Biochemist: Which surface does this nanobody cover on its target, a nucleotidyltransferase domain-containing protein from Phaeodactylibacter? Here are the sequences.

Target: MERVEFNGIPERVKAKVAEVDAEARVILFGSRARGDHKSDSDWDFLIITRQKVSPSIYNKIGALLYDIELDAEQIISYIIENEDTWHKYQESELYKYVKEEGIEVFVSKAA

Starting nanobody: EVQLVESGGGVVQPGGSLRLSCVASRIPYGIYSMAWYRQTPGNQRDWLATISSRGLTRYADSVKGRFTVSRDNAKNTVYLQMNSLRPEDTALYYCRDNLFRYWGQGTLVTVSS

In silico complex, binder last:
């Protein structure tokens, strides 16, 4: 998984996710990661958390990312998993897309 | 795995309205971005509208002001309200799950002049 310091939407997503789980990994994938996106393309993220994946964490993260959507007028799509539950998708096309094109979002001084 | 079923298509006169529905099942968690597309024979699918998990919407210029996308998260349903329909809106209409990239089978809309 390539790690790249981001400026813009991915950095904002990472920062907001970190408010809920400072150790969470945020992986950008899809056309924005490949670089073949259009201006109206979604921003696709996989969020790996150590917290219990539940409606509560989806509500917390969802509300924070929606603020970014409204401010930037950009659509953000995401799935939240634990490392163990993410491996359950290993036979899926989604898992393949993330493995082939995923870029881990890194923000300087996020720690 | 996610399954998407479109409905609500039919035959309507120019200037008329239709409301399409897309029911999603087997969604693993939460609610995520859904989109509407349409396709005429021999052409690629054209994007029409997207709605984010919490309701942010975007529209193609060709339908802005005439079409409205909405969602009912309790029913896992996304809607496309189509007003002021024109003959060029005749197409097979699809919903799409933007994260897992699954497509429905489509619902036909015919606008007869």
């Amino acid at each position: 998984m390539e790690r790249v310091e981001f400026n813009g939407i991915p950095e904002r997503v990472k920062a907001k996710v970190a408010e809920v789980d400072a150790e969470a990994r945020v992986i950008l994938f899809g056309s924005r990661a490949r670089g073949d996106h259009k201006s109206d393309s979604d921003w696709d993220f996989l969020i790996i958390t150590r917290q219990k994946v539940s409606p509560s964490i989806y509500n917390k993260i969802g509300a924070l990312l929606y603020d970014i959507e409204l401010d930037a007028e950009q659509i953000i799509s995401y799935i939240i998993e634990n490392e163990d539950t993410w491996h359950k998708y290993q036979e899926s096309e989604l898992y393949k897309y993330v493995k082939e094109e995923g870029i881990e979002v890194f923000v300087s001084k996020a720690a | 795995e996610v399954q998407l079923v479109e409905s609500g298509g039919g035959v309507v006169q120019p200037g008329g309205s239709l409301r399409l529905s897309c029911v999603a099942s087997r969604i693993p968690y939460g609610i995520y971005s859904m989109a509407w597309y349409r396709q005429t024979p021999g052409n690629q699918r054209d994007w029409l509208a997207t709605i984010s998990s919490r309701g942010l919407t975007r529209y193609a210029d060709s339908v802005k002001g005439r079409f409205t996308v909405s969602r009912d998260n309790a029913k896992n349903t996304v809607y496309l309200q189509m007003n002021s329909l024109r003959p060029e809106d005749t197409a097979l209409y699809y919903c799409r799950d933007n994260l897992f990239r699954y497509w429905g089978q489509g619902t036909l809309v015919t606008v007869s002049s």

Structural biologist: It covers a run of strand residues, with neighboring helices and loops, where hydrophobic side chains mingle with acidic ones. All structures and outcomes here are computed, not measured. Numbering runs sequentially along each chain, with no antibody scheme. Each variant is compared with the template, the best design so far.

Biochemist: What does R58K do in the binder's CDR2?

Structural biologist: R58 lies against the target's D40 and I75. Lysine is predicted to strengthen binding, and this variant becomes the template. K58 keeps I75 and the positive charge but leaves D40, while binder Y29 loses target S54. These contacts don't explain the gain.

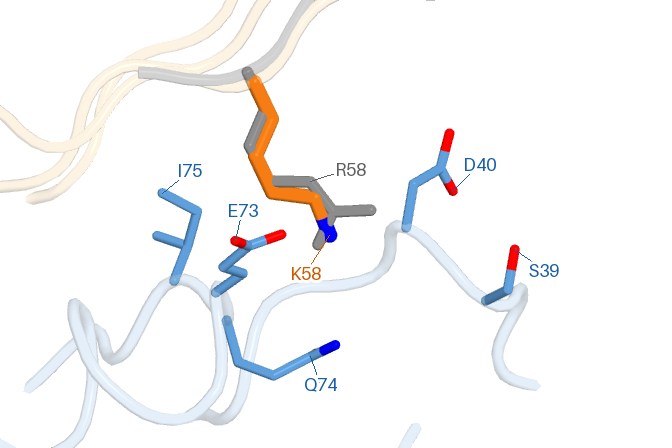
R58K near target D40 and I75, with the old side chain gray, the new one orange and target residues blue. In every panel, a dashed line is a polar contact in that particular model; the text counts only contacts that most of the models share.

Biochemist: And L99F, in CDR3?

Structural biologist: L99 nestles against target F29, Y78 and I79. Predicted affinity holds steady, so leucine stays. Phenylalanine also reaches D44, S77 and L94, suggesting room for a larger hydrophobic group but no reward for it.

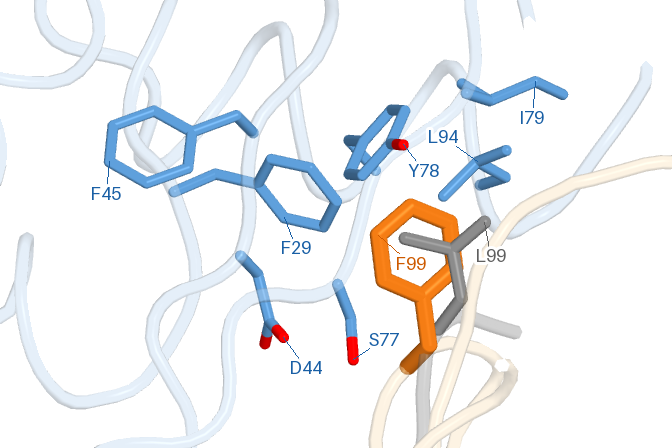
L99F among target F29, Y78, I79 and L94.

Biochemist: What about reversing a charge with K58E?

Structural biologist: K58 rests on target I75. Predicted affinity falls sharply, and the model cannot place the binder reliably. Glutamate may be repelled by the target's nearby D40 and E73.

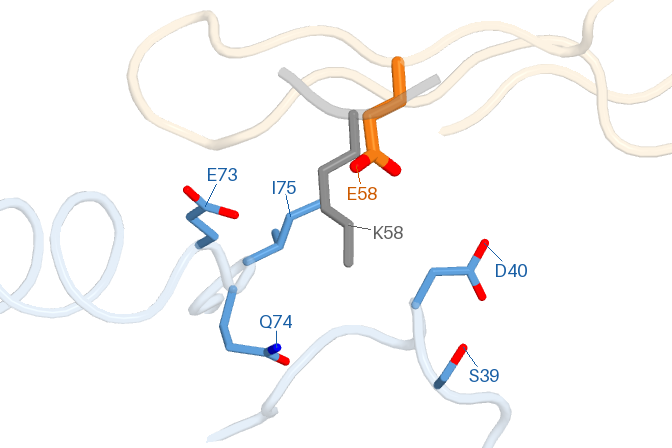
K58E near target D40, E73 and I75.

Biochemist: And an aromatic ring there, K58Y?

Structural biologist: It replaces the same lysine on I75, and is predicted to weaken binding greatly, leaving no trustworthy arrangement. With arginine and lysine both accommodated, I infer that this acidic neighborhood favors a flexible, positive side chain.

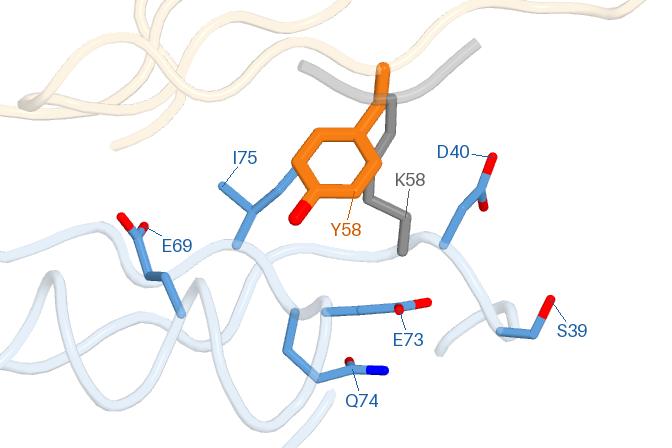
K58Y beside target D40, E73 and I75.

Biochemist: How does R101H fare in CDR3?

Structural biologist: Binder R101 lies on target Y97 and forms a salt bridge with target E101, despite the like charge of R34 nearby. The variant is far less likely to bind, by the model, and its placement is uncertain. Histidine, shorter and mostly neutral, probably cannot sustain that bridge.

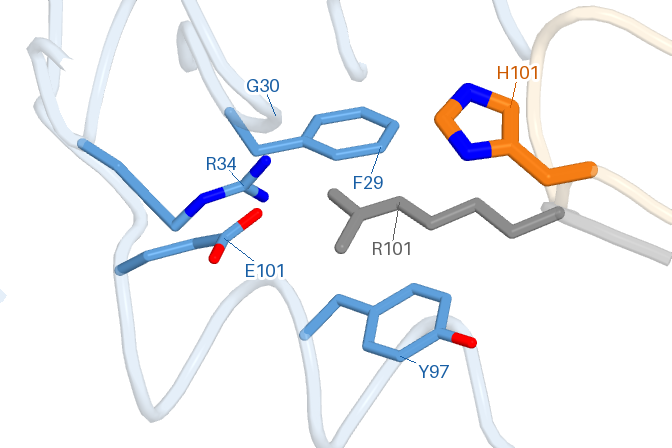
R101H near target R34, Y97 and E101.

Biochemist: What happens with S53A in CDR2?

Structural biologist: S53 only grazes target Y78. Predicted binding is essentially unchanged, and serine stays. Alanine makes no lasting contact, so the hydroxyl seems to contribute little in this template.

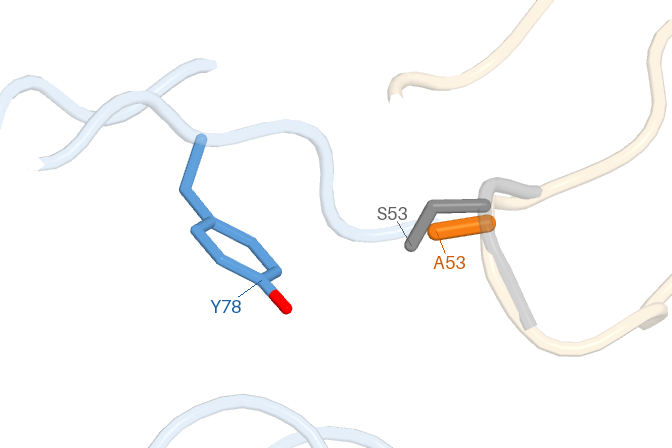
S53A beside target Y78.

Biochemist: And next door, S52N?

Structural biologist: S52 hydrogen-bonds to target E69 and sits against I75. The mutation is predicted to destabilize the complex severely, with no dependable pose to inspect. Asparagine can hydrogen-bond too, but may be too large for this spot.

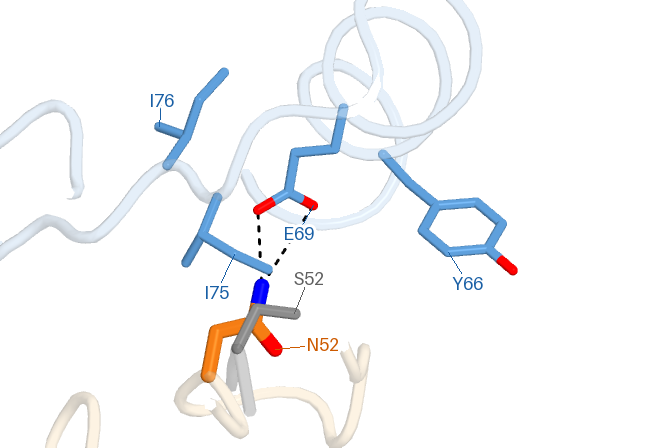
S52N near target E69 and I75.

Biochemist: What about S52F?

Structural biologist: The same serine, between E69 and I75, gives way to a ring. Predicted affinity drops steeply, again without a reliable pose. Both replacements are bigger and lack the hydroxyl, so size, hydrogen-bond geometry or both could matter.

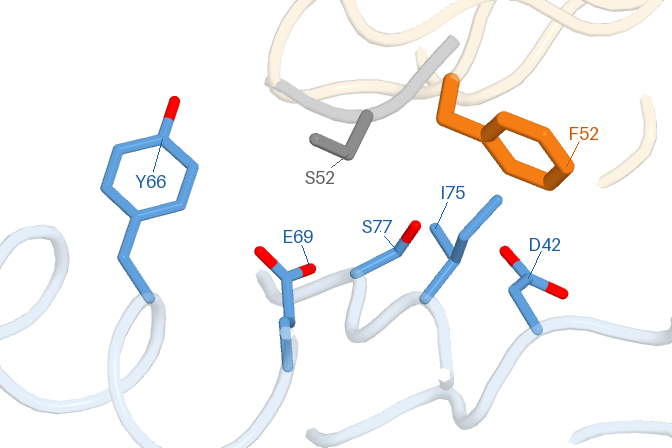
S52F near target Y66, E69 and I75.

Biochemist: Back in CDR3, what does L99N do?

Structural biologist: It removes the leucine touching target F29, Y78 and I79, and is predicted to weaken binding. Asparagine keeps I79 and hydrogen-bonds to the Y78 backbone, but F29 is lost, as is binder R101's salt bridge. Since phenylalanine is tolerated, hydrophobic character seems to be what counts.

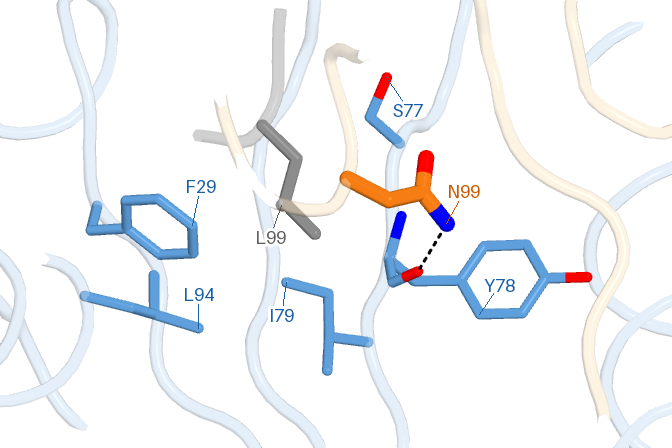
L99N among target F29, Y78 and I79.

Biochemist: And its neighbor, with F100P?

Structural biologist: F100 fits against target I79, Y89 and L94. By the model, the variant is much less likely to bind. Proline touches L94 and Y97, and binder S33 gains S77, but R101's salt bridge and framework W47's contact with D40 disappear. Losing the aromatic ring and constraining the backbone may both disturb CDR3.

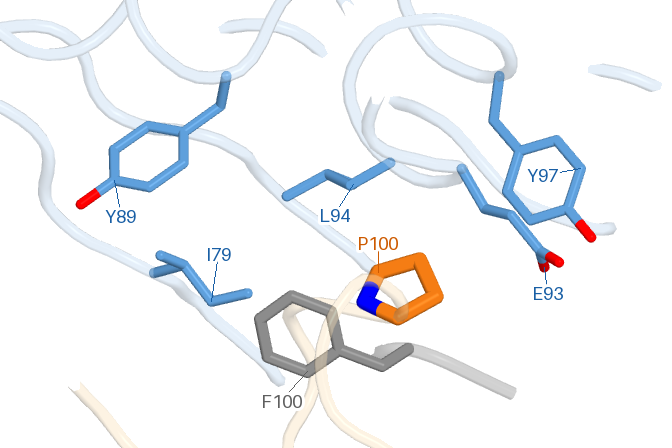
F100P near target I79, Y89, L94 and Y97.

Biochemist: In CDR1, what comes of Y32N?

Structural biologist: Y32 just brushes target S77 and Y78. Predicted affinity rises, and N32 joins K58 in the template. Asparagine settles against S77 and hydrogen-bonds to the Y78 backbone, while binder Y29 gains contact with S54 and a hydrogen bond to the V53 backbone. A mid-sized polar residue may seat the loop better.

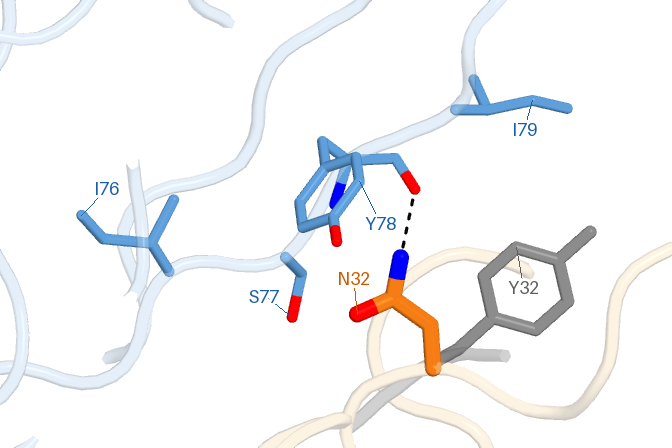
Y32N beside target S77 and Y78.

Biochemist: What about R54F in CDR2?

Structural biologist: R54 stretches over G62, A63 and Y66 on a target helix, hydrogen-bonding to the backbone of N59 and G62. The complex is predicted to be about as stable, so arginine remains. Phenylalanine covers the same patch without those bonds, and binder S53 gains one to Y78. Covering the helix may matter more than charge.

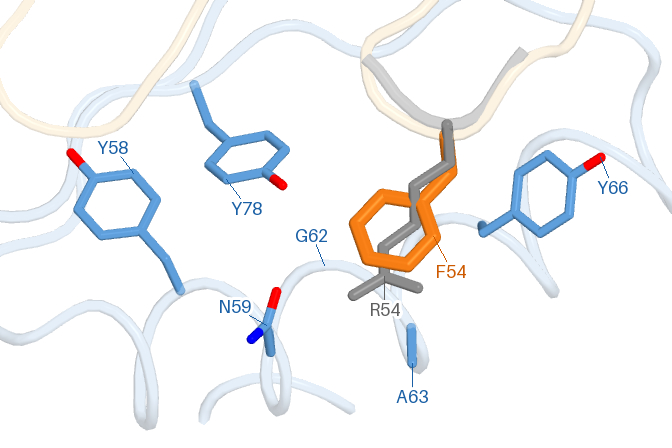
R54F against target G62, A63 and Y66.

Biochemist: And L56Y in that loop?

Structural biologist: L56 contacts target E69, E73, Q74 and I75. The model sees little change in binding, and leucine is kept. Tyrosine adds L70, but binder N32 loses its hold on S77 and Y78, and R54 its bond to G62. Gains and losses may cancel.

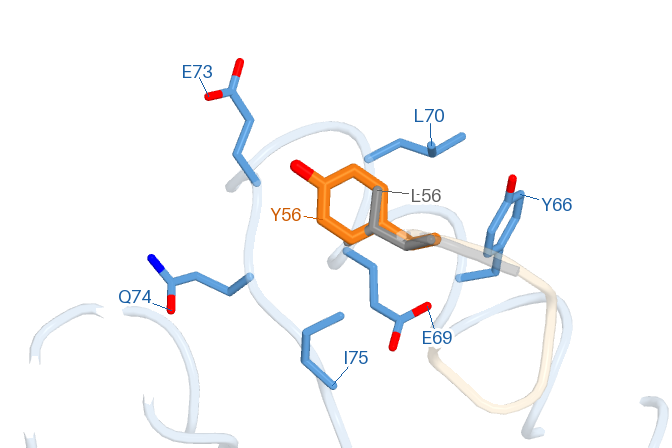
L56Y near target E69, L70, E73, Q74 and I75.

Biochemist: What does N32S do?

Structural biologist: N32 has the S77 contact and the bond to Y78's backbone. Serine is predicted to destabilize the complex. It has no persistent partner, while binder Y29 lets go of V53 and L99 of I79. It may be too small to support the loop against the strand.

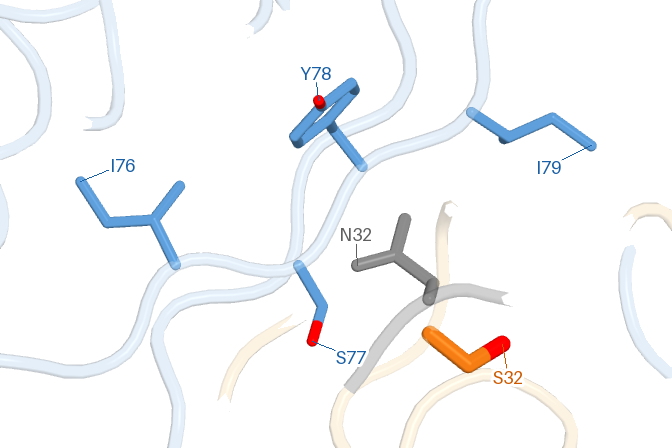
N32S beside target S77, Y78 and I79.

Biochemist: How about Y29R, also in CDR1?

Structural biologist: Y29 lies across target V53, S54, P55 and Y58, hydrogen-bonding to V53's backbone. This variant is more likely to bind, by the model, and becomes the template. Arginine keeps V53 and Y58, reaches I79 and forms a salt bridge with E81. Binder P28 gains Y89 and S53 bonds to Y78, though F100 loses I79. The likely advantage is a long chain that lies on hydrophobic residues and ends at an acid.

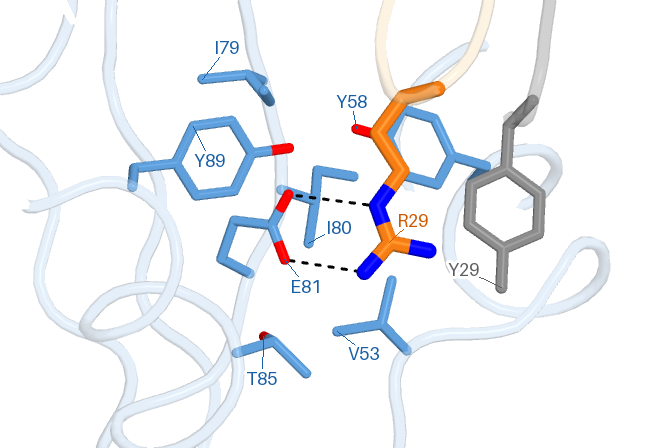
Y29R among target V53, Y58, I79 and E81.

Biochemist: And N32T on that template?

Structural biologist: N32 still touches S77 and bonds to the Y78 backbone. Predicted affinity hardly moves, so asparagine stays. Threonine only skims those residues, so that bond appears dispensable here. Its extra bulk over serine might help, but R29 is now present too, and the contacts don't settle the difference.

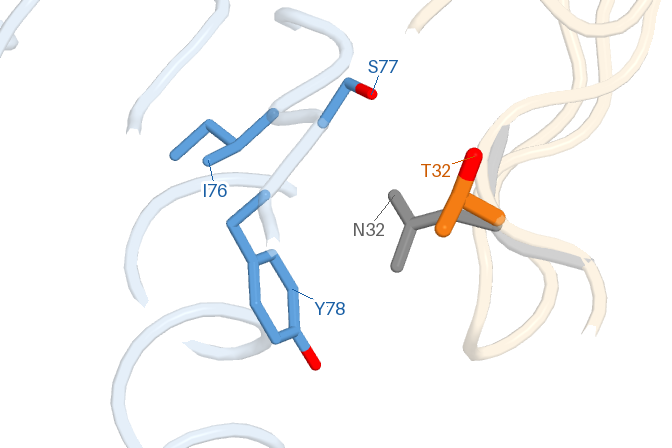
N32T beside target S77 and Y78.

Biochemist: Which design comes out best overall?

Structural biologist: The one carrying R58K, Y32N and Y29R. It is predicted to bind far more strongly than the start, with a confidently modelled interface.

Final nanobody: EVQLVESGGGVVQPGGSLRLSCVASRIPRGINSMAWYRQTPGNQRDWLATISSRGLTKYADSVKGRFTVSRDNAKNTVYLQMNSLRPEDTALYYCRDNLFRYWGQGTLVTVSS

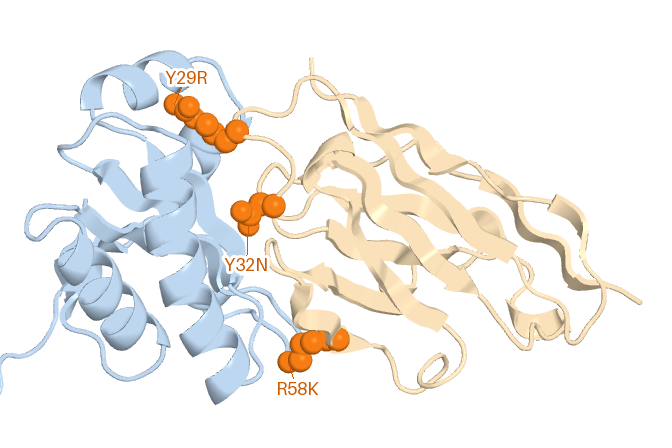
The whole final complex, with the target pale blue, the binder pale orange and side chains that differ from the start as orange spheres.

Biochemist: So what does this target want from a binder?

Structural biologist: The predictions favor hydrophobic contact around its strands, with positive side chains near the surrounding acids. In CDR3, that means leucine or phenylalanine at 99 against target F29, Y78 and I79, F100 against Y89 and L94, and R101 paired with target E101. In CDR2, they favor the small S52 at target E69 and lysine at 58 on I75. In CDR1, they favor R29 reaching target E81, and asparagine or threonine at 32 beside the strand. Binder S33 and N98 hydrogen-bond to target D42, though neither is varied.

Binder positions 53, 54 and 56 tolerate the replacements tried, without predicted gain. The predictions argue against larger residues at 52, glutamate or tyrosine at 58, serine or tyrosine at 32, asparagine at 99, proline at 100 and histidine at 101.